Researcher: The target is a 4'-phosphopantetheinyl transferase domain-containing protein from Liquorilactobacillus: MPLKVGVDLVTTARVKPLIDNQLAGFLQQFTANEQLEAAHCHDELLYFTERFAAKEAVLKSLNILIKREFFVEIETLNNGFGKPVPHISGSVKEIFTGKKLQQLDLSLSYENGFVIAIAVVN

The starting nanobody, numbered sequentially like the target: QVQLQESGGGLVQAGGSLRLSCAASGHTSSIYAVGWFRQAPGKEREFVGAINTLIGVTSYADSVKDRFTISRDNAKNTVYLEMNNLKPEDTAVYYCAARKGGLRLSRDPDEYDYWGQGTQVTVSS

Modeller: Every structure and effect here comes from comparing computer-predicted interfaces, not from measurement.

Researcher: Evaluate the effect of R104K, in the binder's CDR3, on affinity.

Modeller: No discernible effect is predicted, so the starting design remains the reference. Lysine loses a hydrogen bond to the target's C41 backbone but keeps those to H42 and E44, and still packs against both. Another long, positive side chain seems to serve.

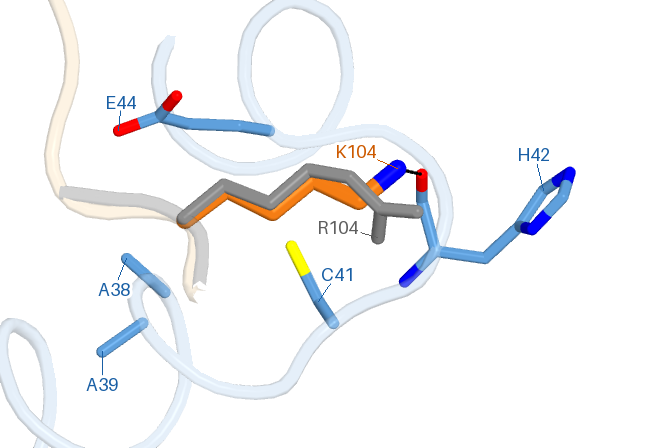
R104K beside target C41, H42 and E44, with the old side chain gray, the new one orange and target residues blue. Here and below, any dashes link polar atoms that lie close in one sampled model; some don't hold up in repeat predictions, and the text doesn't count them.

Researcher: Does T58Y+G102Y+L103H+R104T weaken or strengthen binding?

Modeller: It weakens predicted binding, leaving no reliable pose. Binder L103 normally nestles among target L23, L27, Q35, A39 and F48, a largely hydrophobic patch that may not suit polar histidine. With four changes together, though, none can be singled out.

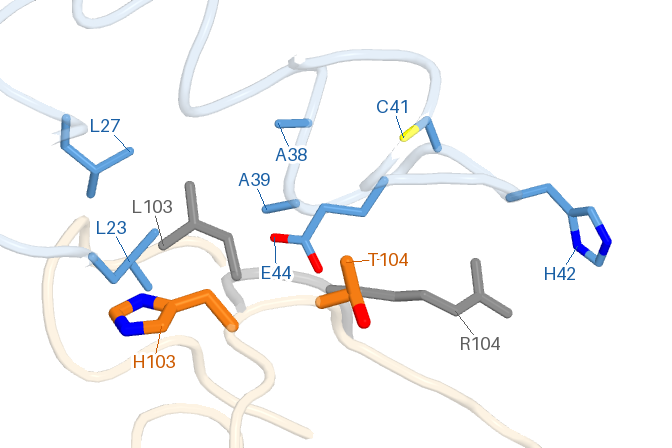
L103H and R104T, laid onto the reference pose, near target L23, L27, A39 and E44.

Researcher: Is V57A, in CDR2, worth making?

Modeller: Probably, yes. A gain in binding is predicted, and this becomes the reference. Valine packs against target L36, whereas alanine only grazes L36, A39 and H40. Binder L54 also loses contact with target A24, so the contacts don't explain the gain.

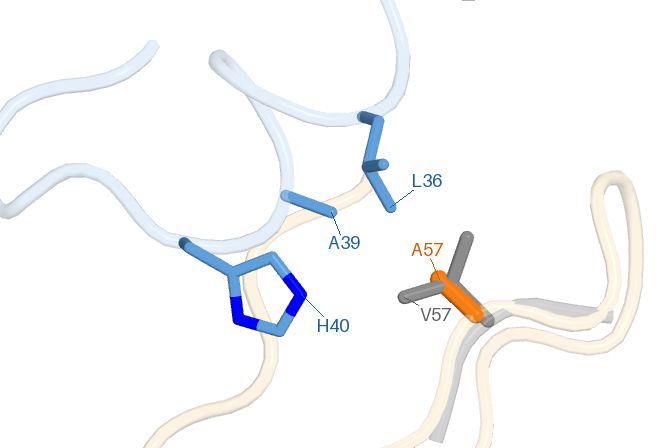
V57A near target L36, A39 and H40.

Researcher: Does G102F give better affinity than the reference has?

Modeller: No, poorer predicted affinity, with no dependable pose. This CDR3 glycine lightly brushes target I19, L23 and E44. A ring may crowd that space, or the loop may need glycine's flexibility.

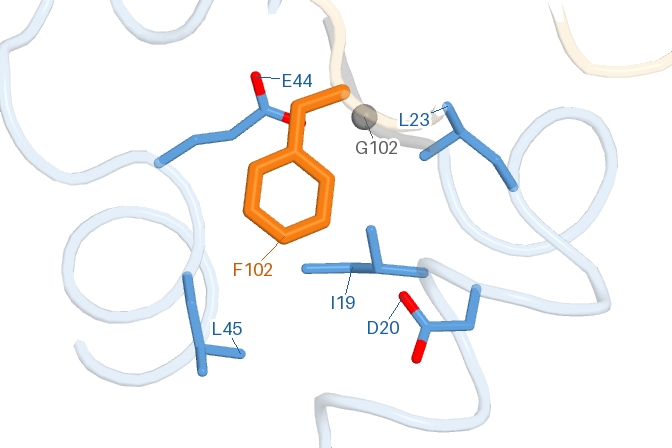
G102F near target I19, L23 and E44.

Researcher: True or false: R99K+G102Y+R104K+L105E binds less tightly than the reference.

Modeller: True, far less tightly in the prediction, and its placement is uncertain. These CDR3 changes involve R99's salt bridge to target E44 and L105's backbone bond to target A39. R104K alone was tolerated earlier, and a ring at 102 is a plausible suspect, but the cause isn't isolated.

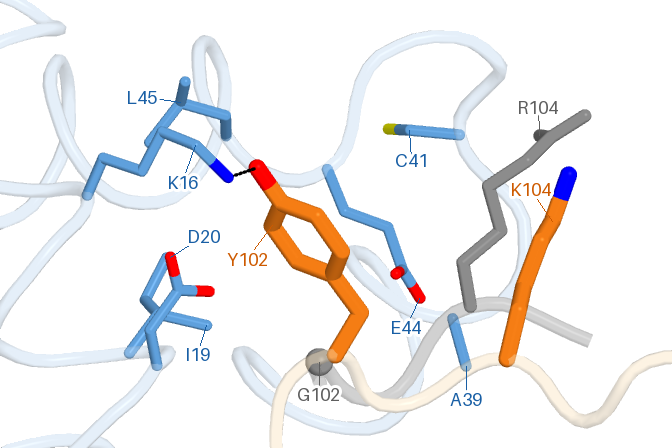
R104K and G102Y near target I19, D20, C41 and E44.

Researcher: How does L54G+S59I, in CDR2, affect affinity?

Modeller: Predicted affinity decreases. Glycine gives up leucine's packing on target L23, while position 59 still just skims target H40. Binder Y32 and I55 gain contacts, but L103 and R104 each lose one. Removing the hydrophobic side chain at 54 may be the cost.

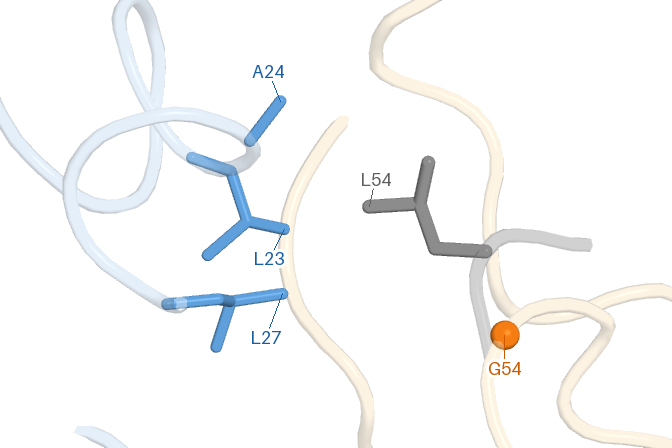
L54G near target L23, A24 and L27.

Researcher: Does L103H+R104T on its own weaken or strengthen binding?

Modeller: It greatly weakens modelled binding, and no convincing pose emerges. The pair replaces both the leucine in the target's hydrophobic patch and the arginine reaching target C41 and H42. Either loss could be responsible.

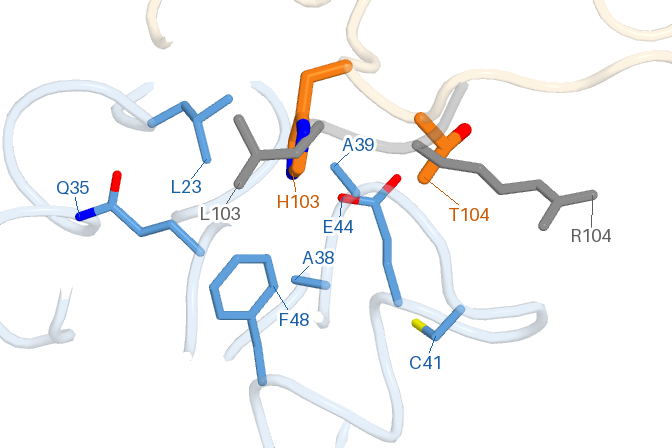
L103H and R104T, laid onto the reference pose, near target Q35, A39, E44 and F48.

Researcher: What about R104S? Worth it?

Modeller: Probably not; binding is predicted to fall. Serine keeps the backbone bond to target E44 and packs against it, but no longer reaches C41 or H42. Since lysine was tolerated, length, positive charge or both probably matter.

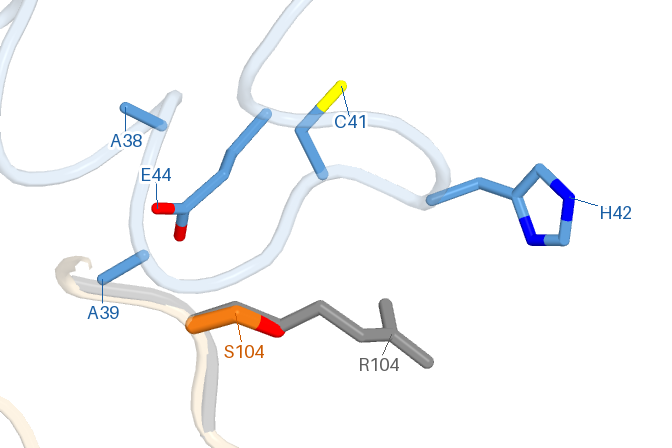
R104S near target C41, H42 and E44.

Researcher: Does L54I improve on the reference's affinity?

Modeller: No, poorer affinity is expected. Isoleucine leaves target L23 and only grazes L27, and binder L103 loses L23 too. Both side chains are hydrophobic, so leucine's shape, branching farther from the backbone, seems to count.

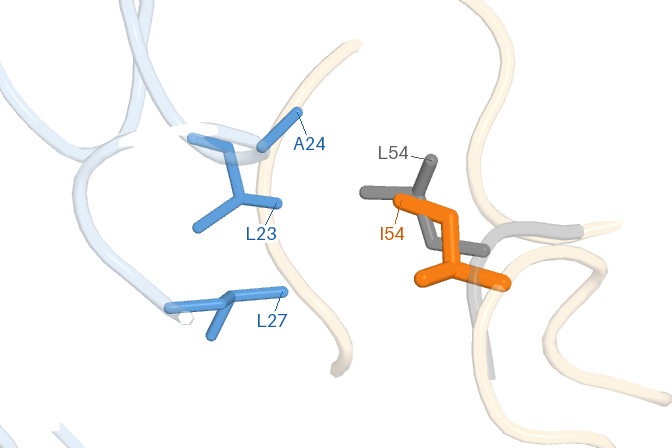
L54I near target L23, A24 and L27.

Researcher: True or false: S30R+Y32H+A33V+L103I binds less tightly than the reference.

Modeller: False; it is predicted to bind more tightly and becomes the reference. In CDR1, R30 adds a hydrogen bond to target N21, H32 retains tyrosine's packing on L23, and V33, like alanine, makes no lasting contact. I103 stays in the hydrophobic patch, trading target L23 for A38 and E44. Binder L54 and L105 gain packing on target A24 and A39 respectively, while R104 loses its bond to C41. No single change can take the credit.

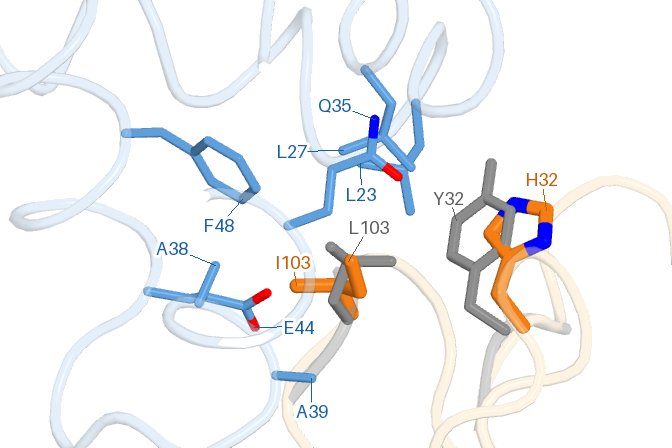
L103I and Y32H near target L23, L27, A38 and F48.

Researcher: Evaluate the effect of T58S+S59P on affinity.

Modeller: Predicted affinity decreases sharply, with no trustworthy pose. In the reference, binder T58's backbone hydrogen-bonds to target H40, and S59 lies at the edge of contact. Proline restricts the backbone and might distort this stretch, though the serine could contribute.

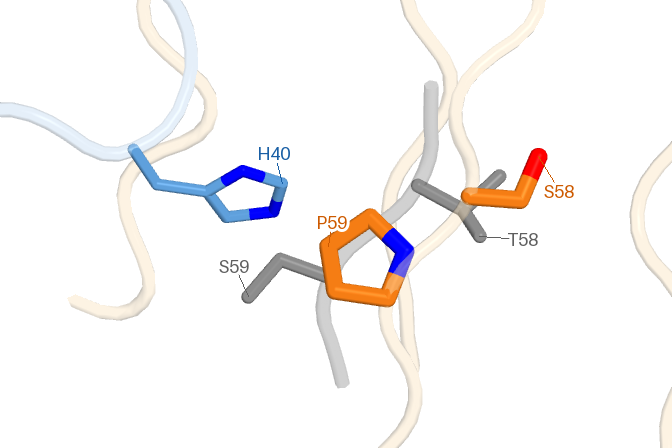
S59P and T58S near target H40.

Researcher: Does I31V+N52A weaken or strengthen binding?

Modeller: It strengthens predicted binding greatly, giving a new reference. Neither position contacts the target consistently, before or after. Elsewhere, binder R30 gains a bond to target D20's backbone and L54 reaches L27, while I103 loses A38 and E44 packing. Smaller side chains may let CDR1 and CDR2 settle differently, but that is an inference.

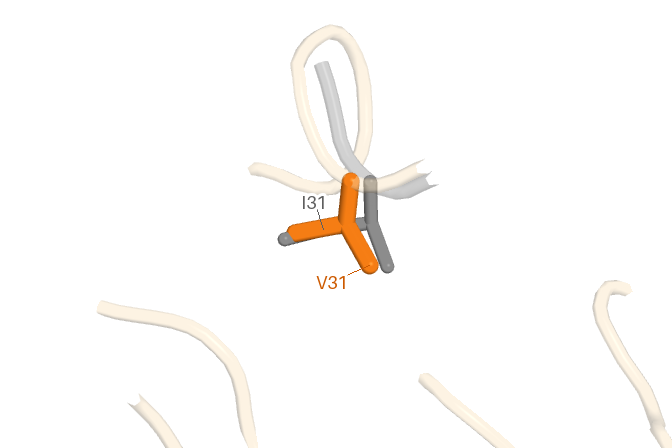
I31V, with no target residue close enough to be drawn.

Researcher: Is G101R, in CDR3, worth trying?

Modeller: Probably not; binding is expected to fall. Glycine only brushes target I19, D20 and E44. Arginine packs on D20 and forms a salt bridge with it, but also approaches the target's positive K16. Repulsion or lost loop flexibility may outweigh the new bridge.

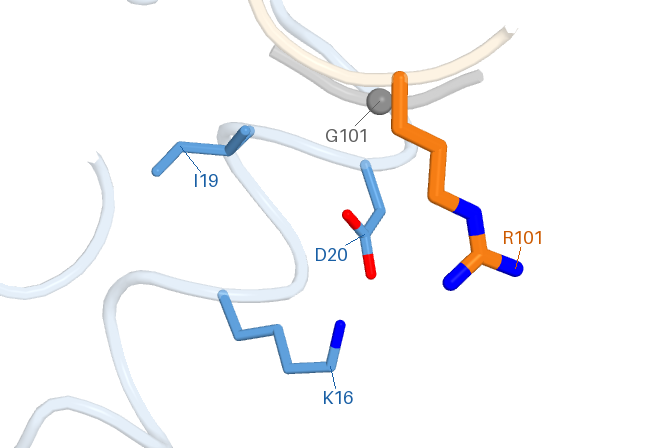
G101R near target K16, I19 and D20.

Researcher: Does L54K+S59P+I103L+R104Q give better affinity than the reference has?

Modeller: No, far poorer predicted affinity, without a credible pose. It puts a charge where leucine covers target L23, A24 and L27, removes the positive charge beside target E44, and repeats the proline. Leucine at 103 served in earlier references, so it is the least likely culprit.

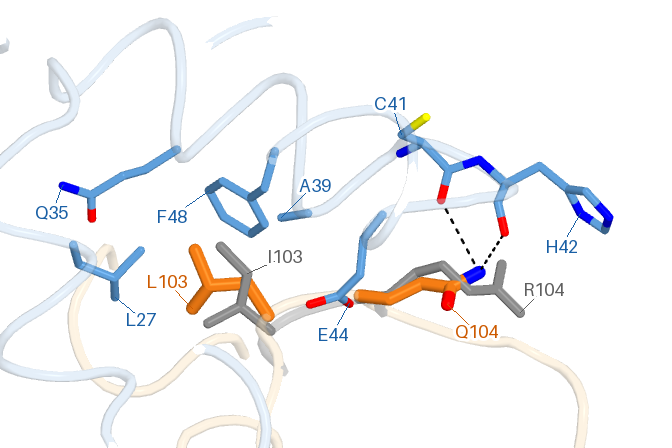
I103L and R104Q near target L27, H42, E44 and F48.

Researcher: True or false: I103Y binds less tightly than the reference.

Modeller: True, much less tightly by prediction. Tyrosine keeps isoleucine's contacts, adds packing on target L23 and A38, and hydrogen-bonds to Q35's backbone. Those contacts don't explain the drop; perhaps the large, polar-tipped ring strains a site suited to leucine or isoleucine.

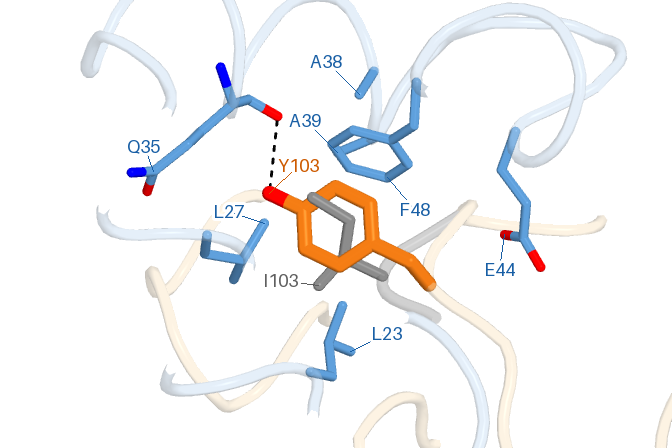
I103Y among target L23, L27, Q35, A38 and F48.

Researcher: What is the effect of R99N on affinity?

Modeller: None is discernible in the prediction, so the reference stands. Asparagine loses the salt bridge to target E44 and makes no regular contact in its place. That bridge apparently contributes little.

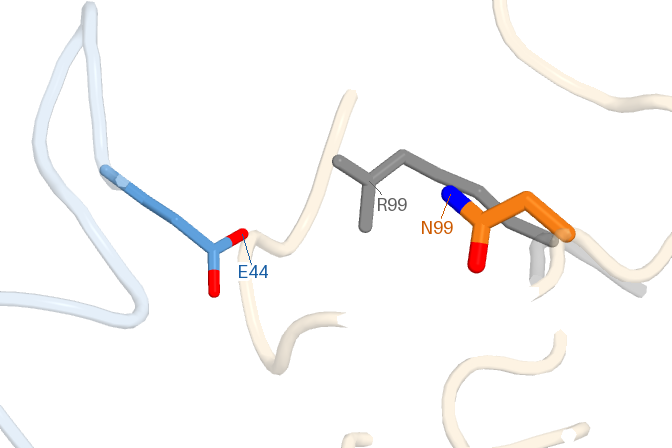
R99N near target E44.

Researcher: Does G102F+R104S weaken or strengthen binding?

Modeller: It weakens predicted binding considerably. F102 packs on target E44, and S104 hydrogen-bonds to E44 and packs on A39 but loses H42. Binder R30 gains a salt bridge to target D20, while I103 loses Q35. Each change was unfavorable alone, and the new contacts evidently don't compensate.

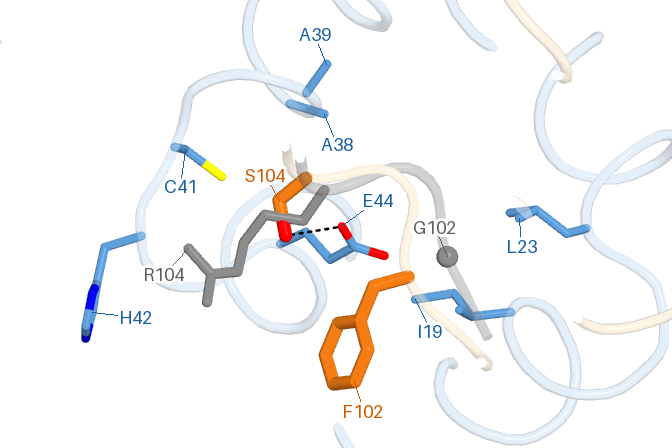
R104S and G102F near target A39, H42 and E44.

Researcher: Which design comes out best overall?

Modeller: The one carrying S30R+I31V+Y32H+A33V+N52A+V57A+L103I, with a confidently modelled interface and far better predicted binding than the start: QVQLQESGGGLVQAGGSLRLSCAASGHTSRVHVVGWFRQAPGKEREFVGAIATLIGATSYADSVKDRFTISRDNAKNTVYLEMNNLKPEDTAVYYCAARKGGIRLSRDPDEYDYWGQGTQVTVSS

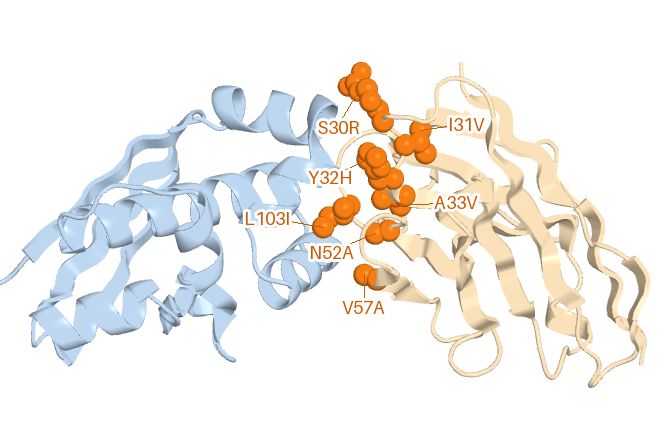
The final complex, with the target pale blue, the binder pale orange and side chains that differ from the start as orange spheres.

Researcher: What does this target want from a binder?

Modeller: The predictions favor aliphatic side chains against its largely hydrophobic helical face: isoleucine or leucine at binder 103, against target L27, Q35, A39 and F48, and leucine at 54, over L23, A24 and L27. Binder H32 and I55 add packing on target L23 and Q35. They also favor a long, positive residue at 104 beside target H42 and E44, with the binder's backbone bonding to E44 and A39. Binder R30 reaches target D20, whereas R99's salt bridge looks dispensable.

Alanine is preferred at binder 57, as is the pairing of V31 with A52, and glycine is best kept at 101 and 102. The predictions argue against rings at 102 or 103, serine at 104, isoleucine at 54 and, less certainly, proline at 59. Fit appears to matter more than extra contacts.